Shaping a helical minibinder against a Zoogloea DUF1484 protein

A lone arginine stands out among the largely nonpolar, helical residues of a site on a DUF1484 family protein from Zoogloea sp., the target of this 94-residue minibinder. No binding measurements enter this account; every structure and outcome is a prediction.

The target, possibly a single domain of the protein: MNAKTSAAASISNDDIETCLTYCTQAFAQLEALLHVIKQQAPEHSITARLASLGEHLACEMENQVDCILEQLPAGDAITSEVTQ

The starting binder: MGSIEEVLEEIKEVKEEAKKLFEEIIKKSKNPKEAVEKLVDLFKEFVLKLVKIADEYEDDEEDEEAIERIMEAIIRFAEKVIKGIKKLKKQANS

Predicted structure:
Amino acid sequence: MNAKTSAAASISNDDIETCLTYCTQAFAQLEALLHVIKQQAPEHSITARLASLGEHLACEMENQVDCILEQLPAGDAITSEVTQ
Amino acid sequence: MGSIEEVLEEIKEVKEEAKKLFEEIIKKSKNPKEAVEKLVDLFKEFVLKLVKIADEYEDDEEDEEAIERIMEAIIRFAEKVIKGIKKLKKQANS
Repeated sequence: MNAKTSAAASISNDDIETCLTYCTQAFAQLEALLHVIKQQAPEHSITARLASLGEHLACEMENQVDCILEQLPAGDAITSEVTQ
Repeated sequence: MGSIEEVLEEIKEVKEEAKKLFEEIIKKSKNPKEAVEKLVDLFKEFVLKLVKIADEYEDDEEDEEAIERIMEAIIRFAEKVIKGIKKLKKQANS
């Protein structure tokens, strides 16, 4: 059964901002957890290395979401590349 | 300690389950906001499961290949999550 509903519904900028804030909070939580895992793991262990990667990646993802938040409501920058 | 073959199989199972759940979230979510929030939660679970697989190993440097596969899997999933977030923004503009 296909759904002709849900995903086609428009979403407000306020809803997007709330969702992206949820995302940044989730990435910050993941970063904090992985930081603790890294501190508890033996130095040079596989666990410490992966936790360090995950911590760095979560921080990078949060920054990317922040960039998206700053583009709200950037006024459809799509056309700006065409007129360069 | 597991063999590298057992580690690779566990990684494969986690990746397959995550892919299935990812597709279900995209197709079954009521709205784009719900979809993105669920994808982020799935990503958190995915990363933690893979770190747990690594934690089940003793510090064996011969598992470098398994580490690289776990790192790649995490990065690839992160890219998919970011793409989903960007698609959400585009859907709101239409």

Each round makes swaps in the parent sequence, the best design so far, and is judged against it. Swapped residues belong to the binder, and the residues they touch belong to the target.

1. What does p.Phe43Ala/p.Lys44Gln do? In the binder's second helix, Phe43 rests on target Phe27, Leu30 and Met61, while Lys44 touches Ala26 and Leu30 and hydrogen-bonds to Gln29. Predicted affinity falls sharply, and no reliable complex emerges. Removing the ring probably leaves a hydrophobic hollow, though either swap could contribute.

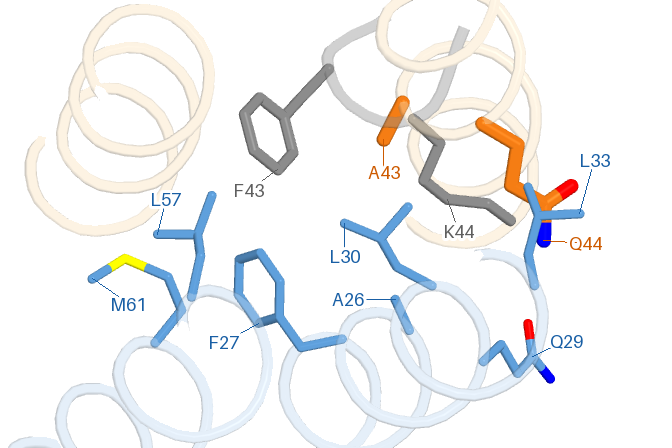
Swaps p.Phe43Ala/p.Lys44Gln near target Phe27, Gln29, Leu30 and Met61, with old side chains gray, new ones orange and target residues blue. The close-ups each come from a single predicted structure, whose polar contacts are dashed; a bond that most other predictions lack is treated as absent in the text.

2. How does p.Ile67Leu/p.Ala78Ser fare? In the third helix, Ile67 meets target Ile46, and Ala78 meets Leu57 and Met61. The pair is predicted to boost binding and enters the parent sequence. Leu67 now lies against Arg49 and Leu50, while Ser78 keeps alanine's partners. Leucine's branch, farther from the backbone, may fit better, but neither swap is tested alone.

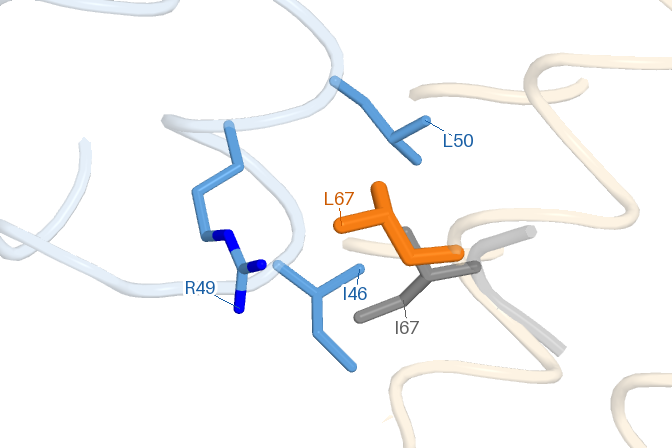
Swap p.Ile67Leu beside target Ile46, Arg49 and Leu50.

3. What follows from p.Glu37Asp/p.Lys89Tyr? Glu37 leans on target Tyr22, and Lys89, late in the third helix, touches Ile68 and hydrogen-bonds to Gln71. The variant underperforms badly in silico. Asp37 keeps Tyr22, and Tyr89 reaches Ile16, Ile68 and Leu72, but the Gln71 bond disappears and binder Asp41 leaves Tyr22. The bulky ring may shift how the helices sit.

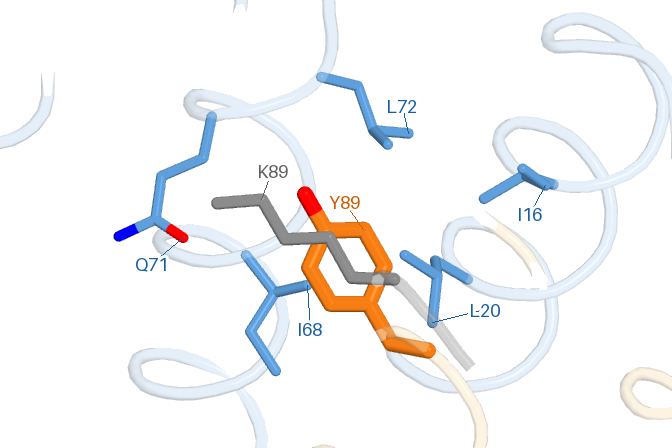
Swap p.Lys89Tyr among target Ile16, Ile68, Gln71 and Leu72.

4. What happens with p.Glu37Leu/p.Lys44Ala, which replaces a contact with target Tyr22 and the lysine spanning Ala26, Gln29 and Leu30? It is predicted to impair binding severely. Leu37 moves to Cys19, Ala44 retains only Leu30, and binder Asp41 again loses Tyr22. Alanine may be too short to cover the surface that lysine's long stem does.

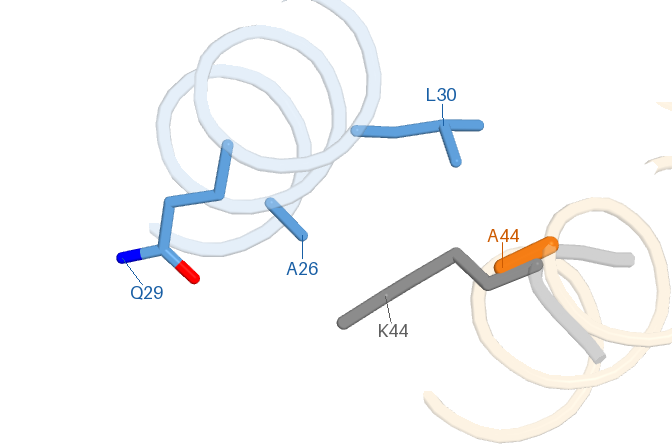
Swap p.Lys44Ala near target Ala26, Gln29 and Leu30.

5. Where does p.Val40Leu/p.Phe43Ser/p.Val51Met lead? Along the second helix, Val40 meets target Cys23 and Phe27, Phe43 meets Leu30 and Met61, and Val51 meets Ile37. Predicted affinity drops steeply, with no dependable placement of the binder. Losing the ring at 43 is again a suspect, although the two enlarged side chains could also crowd the interface.

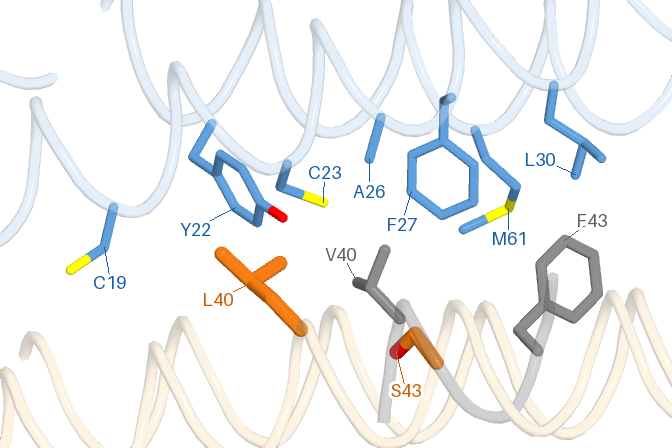
Swaps p.Val40Leu/p.Phe43Ser near target Cys23, Phe27, Leu30 and Met61.

6. What comes of p.Leu50Asp/p.Ile82Val/p.Leu88Ile? Binder Leu50 only grazes the target's own Leu50, Ile82 contacts Met61 and Gln64, and Leu88 contacts Ile11, Ile16 and Cys19. The trio is predicted to be very harmful, and the docking becomes uncertain. A charge at 50 might disturb the binder's core, and valine shortens the reach of 82, but the causes cannot be separated.

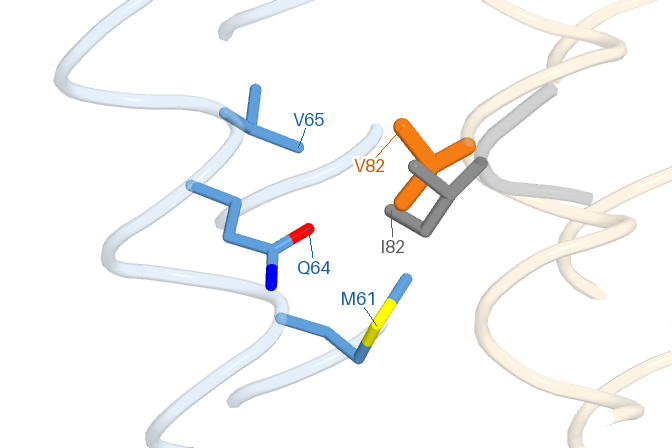
Swap p.Ile82Val beside target Met61, Gln64 and Val65.

7. How does p.Val47Leu/p.Tyr57His/p.Ile75Arg compare? Val47 sits on target Leu30 and Leu34, the binder's loop residue Tyr57 has no lasting partner, and Ile75 skims target Leu57. These swaps are predicted to diminish binding greatly. Leu47 keeps only Leu34, Arg75 lies on Leu57, and binder Lys44 loses Ala26 and Gln29. Extra bulk at 47, or charge against a leucine, may unsettle the fit.

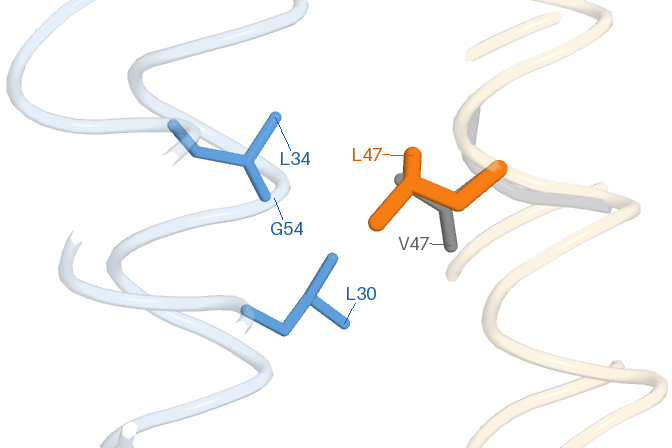
Swap p.Val47Leu near target Leu30, Leu34 and Gly54.

8. What is the effect of p.Glu61Asp/p.Ile82Met? The binder's Glu61 is in a loop without a regular partner, while Ile82 touches target Met61 and Gln64. This design outperforms in silico and becomes the parent sequence. Asp61 stays free and Met82 keeps the same neighbours, so the contacts offer little explanation. Flexible methionine may simply settle more comfortably.

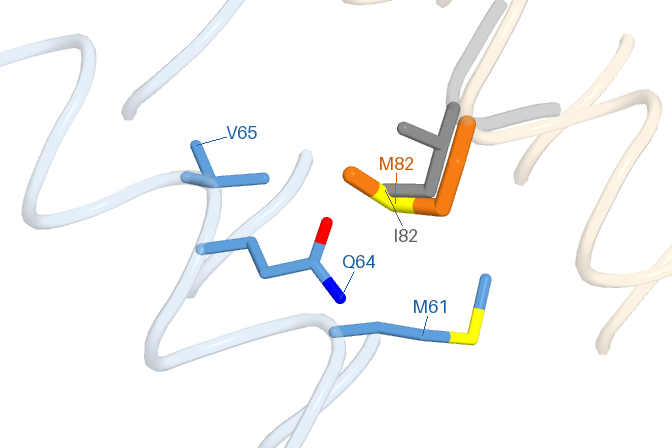
Swap p.Ile82Met beside target Met61, Gln64 and Val65.

9. What about p.Lys33Glu/p.Leu88Lys/p.Lys89Tyr? Lys33 lies against target Asp15, Thr18 and Cys19, Leu88 against Ile11, Ile16 and Cys19, and Lys89 against Ile68, with a hydrogen bond to Gln71. Predicted affinity plunges. Glu33 brings negative charge close to Asp15, Lys88 loses its hold on the target, and Tyr89 repeats its round 3 contacts. Repulsion and lost hydrophobic cover plausibly add up.

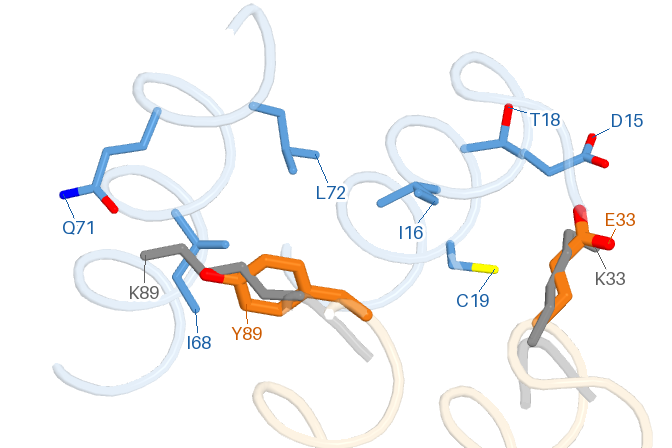
Swaps p.Lys33Glu/p.Lys89Tyr with target Asp15, Ile16, Cys19, Ile68 and Leu72.

10. What does p.Lys33Leu/p.Phe43Tyr/p.Lys86Arg bring? Lys33 borders target Asp15, Thr18 and Cys19, Phe43 covers Phe27, Leu30 and Met61, and Lys86 brushes Gln64 and Ile68. The set is predicted to improve binding and joins the parent sequence. Leu33 spreads across Ile11, Asp15, Ile16 and Cys19, although binder Leu88 gives up the last two. Tyr43 holds Leu30 and Met61, and Arg86 hydrogen-bonds to Gln64. The nonpolar cover and the new bond may share the credit.

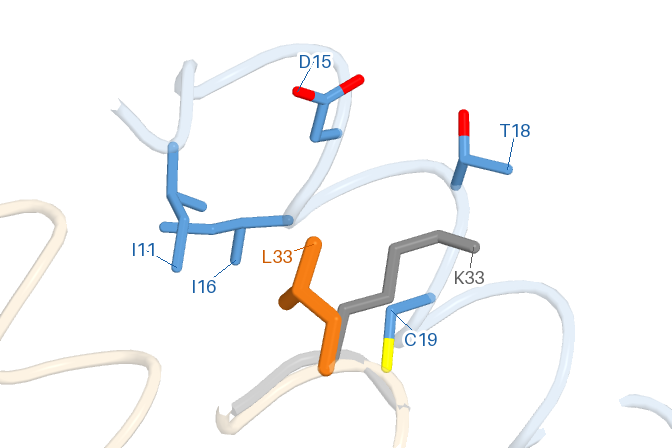
Swap p.Lys33Leu among target Ile11, Asp15, Ile16 and Cys19.

11. How does p.Glu37Leu/p.Tyr57His play out, with Glu37 on target Cys19 and Tyr22 and Tyr57 still unpartnered? It is predicted to be harmless, but without a gain the parent sequence stays. Leu37 keeps both neighbours and His57 finds none. This points toward their companion swaps as the trouble in rounds 4 and 7, though the background has changed.

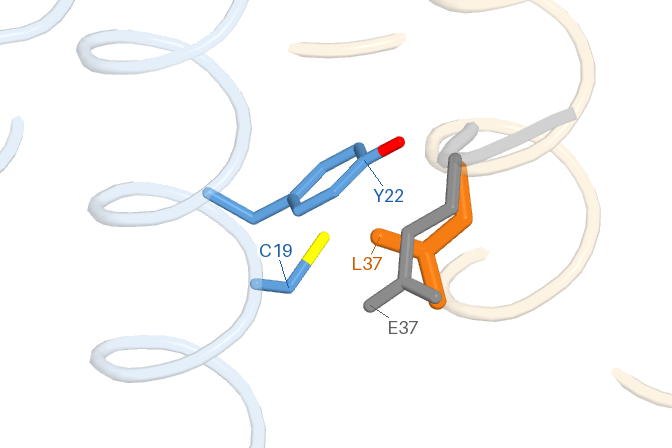
Swap p.Glu37Leu beside target Cys19 and Tyr22.

12. What changes with p.Asp63Gln/p.Met71Gln, at third-helix positions touching target Ile46 and Leu53, respectively? Predicted affinity holds level, and neither swap is kept. Each glutamine retains its predecessor's partner, suggesting that a carbon stem is enough for these contacts.

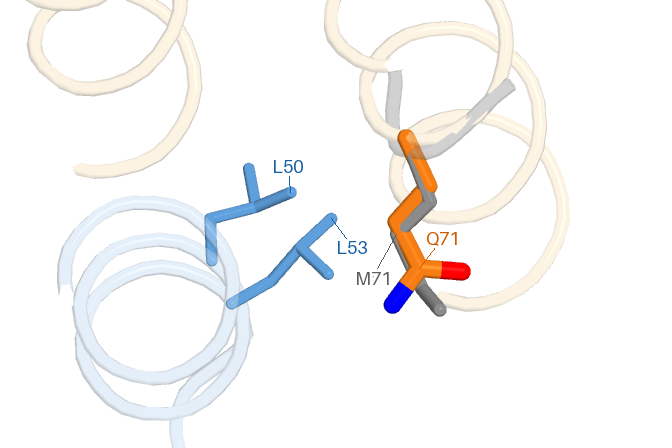
Swap p.Met71Gln near target Leu50 and Leu53.

13. What results from p.Glu37Met/p.Glu58Arg? Glu37 touches target Cys19 and Tyr22, while Glu58, in the loop, has no consistent contact. The variant ties in silico and is set aside. Met37 keeps both partners and Arg58 gains none, so neither acidic group appears essential.

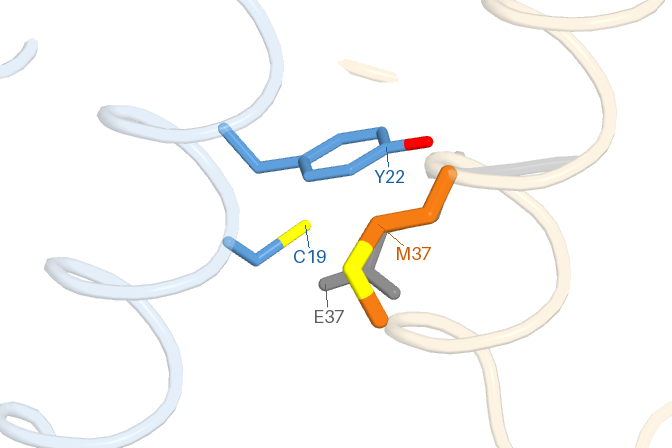
Swap p.Glu37Met beside target Cys19 and Tyr22.

14. How does p.Asp59Pro/p.Met71Gln turn out, given that Asp59 is an unpartnered loop residue and Met71 rests on target Leu53? Predicted binding is little changed, leaving the parent sequence in place. Gln71 again keeps Leu53. Pro59 picks up Ile46 as binder Asp63 lets it go, perhaps an even trade.

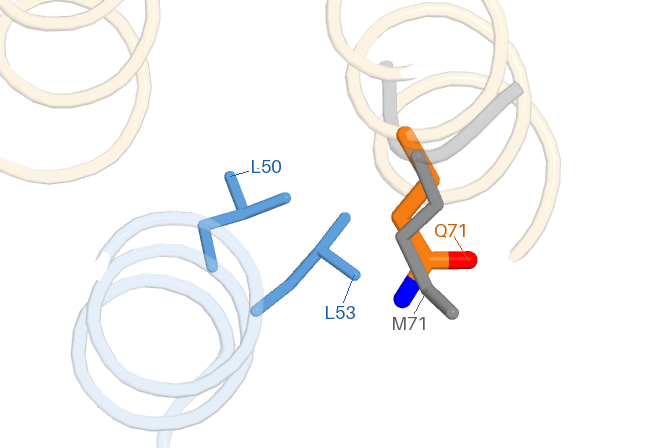
Swap p.Met71Gln with target Leu50 and Leu53.

15. What does p.Val40Phe/p.Ile74Leu/p.Val81Phe produce? Val40 meets target Cys23 and Phe27, Ile74 just reaches Leu57, and Val81 meets Met61. The design underperforms in silico. Phe40 touches Ala26, Phe27 and Leu30, Leu74 touches Leu53 and Leu57, and Phe81 adds Phe27, but binder Leu33 loses Asp15 and Ile16. The new rings may overfill the centre and displace the edge.

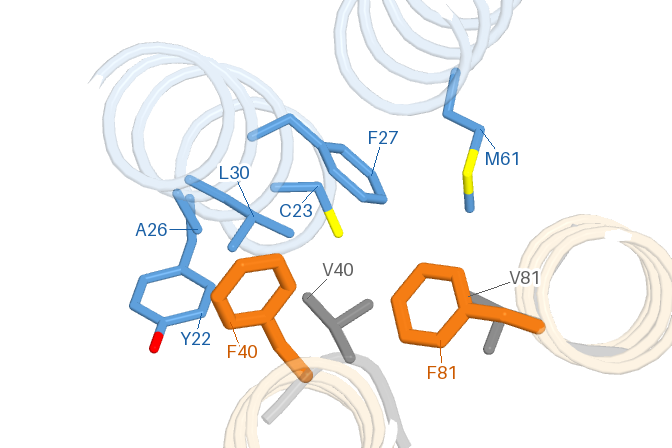
Swaps p.Val40Phe/p.Val81Phe near target Cys23, Phe27, Leu30 and Met61.

16. Where does p.Val36Ile/p.Ile70Leu leave things? Val36, in the second helix, touches target Cys19, and Ile70, in the third, touches Leu50. Predicted affinity rises, and both swaps pass into the parent sequence. Each keeps its partner, while binder Val51 gains Leu50, Tyr57 gains Ile46, and the backbone of Ala54 hydrogen-bonds to Thr47. A few contacts elsewhere lapse, so a subtle reseating seems the likeliest reason.

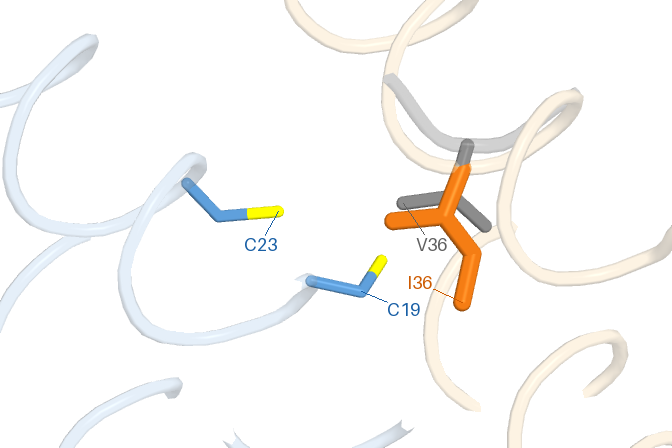
Swap p.Val36Ile beside target Cys19 and Cys23.

17. What follows p.Tyr43Glu/p.Leu67Met/p.Ile85Ser? Tyr43 covers target Leu30 and Met61, Leu67 contacts Ile46, Arg49 and Leu50, and Ile85 lightly touches Leu20 and Phe27. The combination is predicted to diminish binding drastically, yielding no credible complex. Burying a charge in place of the ring at 43 is probably costly, though the other swaps may contribute.

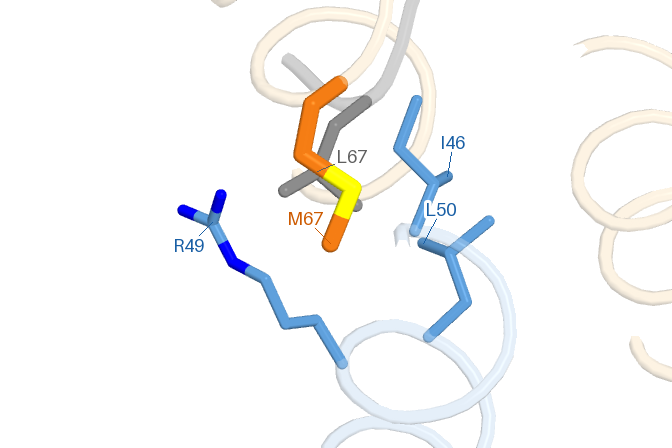
Swap p.Leu67Met near target Ile46, Arg49 and Leu50.

18. How does p.Asp41Ala/p.Lys89Val fare? Asp41 hydrogen-bonds to target Tyr22, and Lys89 now lies on Ile16 and Ile68. The pair is predicted to be neutral and is not adopted. Ala41 loses touch with the target, while Val89 meets Leu20 and Ile68. The Tyr22 bond thus looks dispensable, unless valine compensates, and its loss in earlier rounds may have been only a symptom.

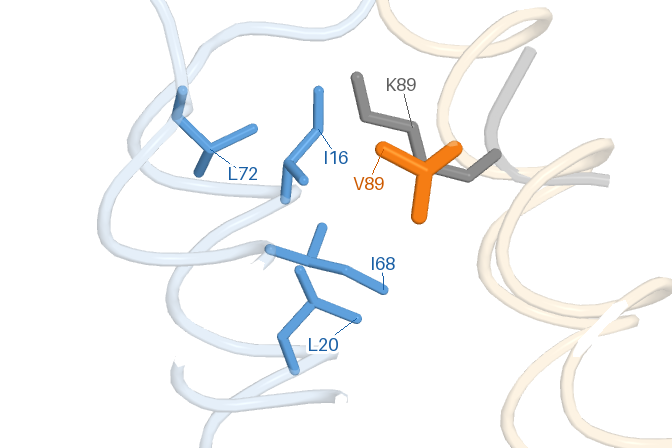
Swap p.Lys89Val among target Ile16, Leu20, Ile68 and Leu72.

The best design comes from round 16 and also carries the swaps of rounds 2, 8 and 10. It far outperforms the starting binder in silico, with a confidently modelled interface.

Its sequence: MGSIEEVLEEIKEVKEEAKKLFEEIIKKSKNPLEAIEKLVDLYKEFVLKLVKIADEYEDDDEDEEALERLMEAIIRFSEKVMKGIRKLKKQANS

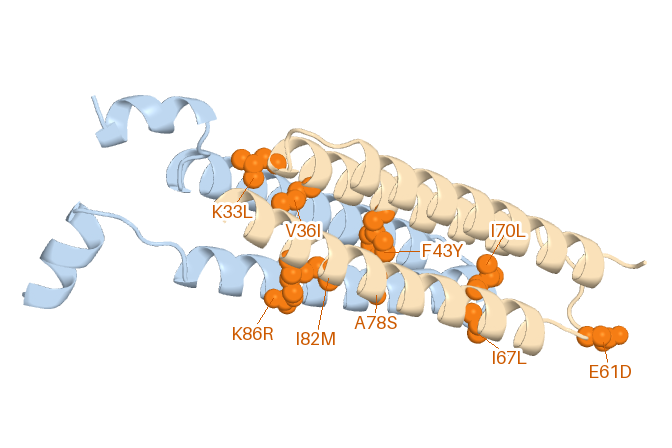
The final complex, with the target pale blue, the binder pale orange and side chains that differ from the start as orange spheres.

What does this target want? The predictions favor two helices laid along its hydrophobic surface, with an aromatic ring at binder position 43 over target Leu30 and Met61. Around that ring they favor compact valines at 40, 47 and 81, a long lysine at 44 and methionine at 82. Toward one end, binder Leu33 and Ile36 cover the patch around target Cys19. Toward the other, binder Leu67 and Leu70 meet target Leu50, and binder Glu64 forms a salt bridge with target Arg49. Binder Arg86 adds a hydrogen bond to target Gln64, while binder positions 37, 41, 63 and 71 and the loop swaps tried allow some latitude.

The predictions disfavor a small or charged residue at binder position 43, added rings at 40 and 81, tyrosine at 89, lysine at 88 and an acid facing target Asp15. Since every round combines swaps, these preferences remain inferences, with the firmest support for keeping the ring at 43.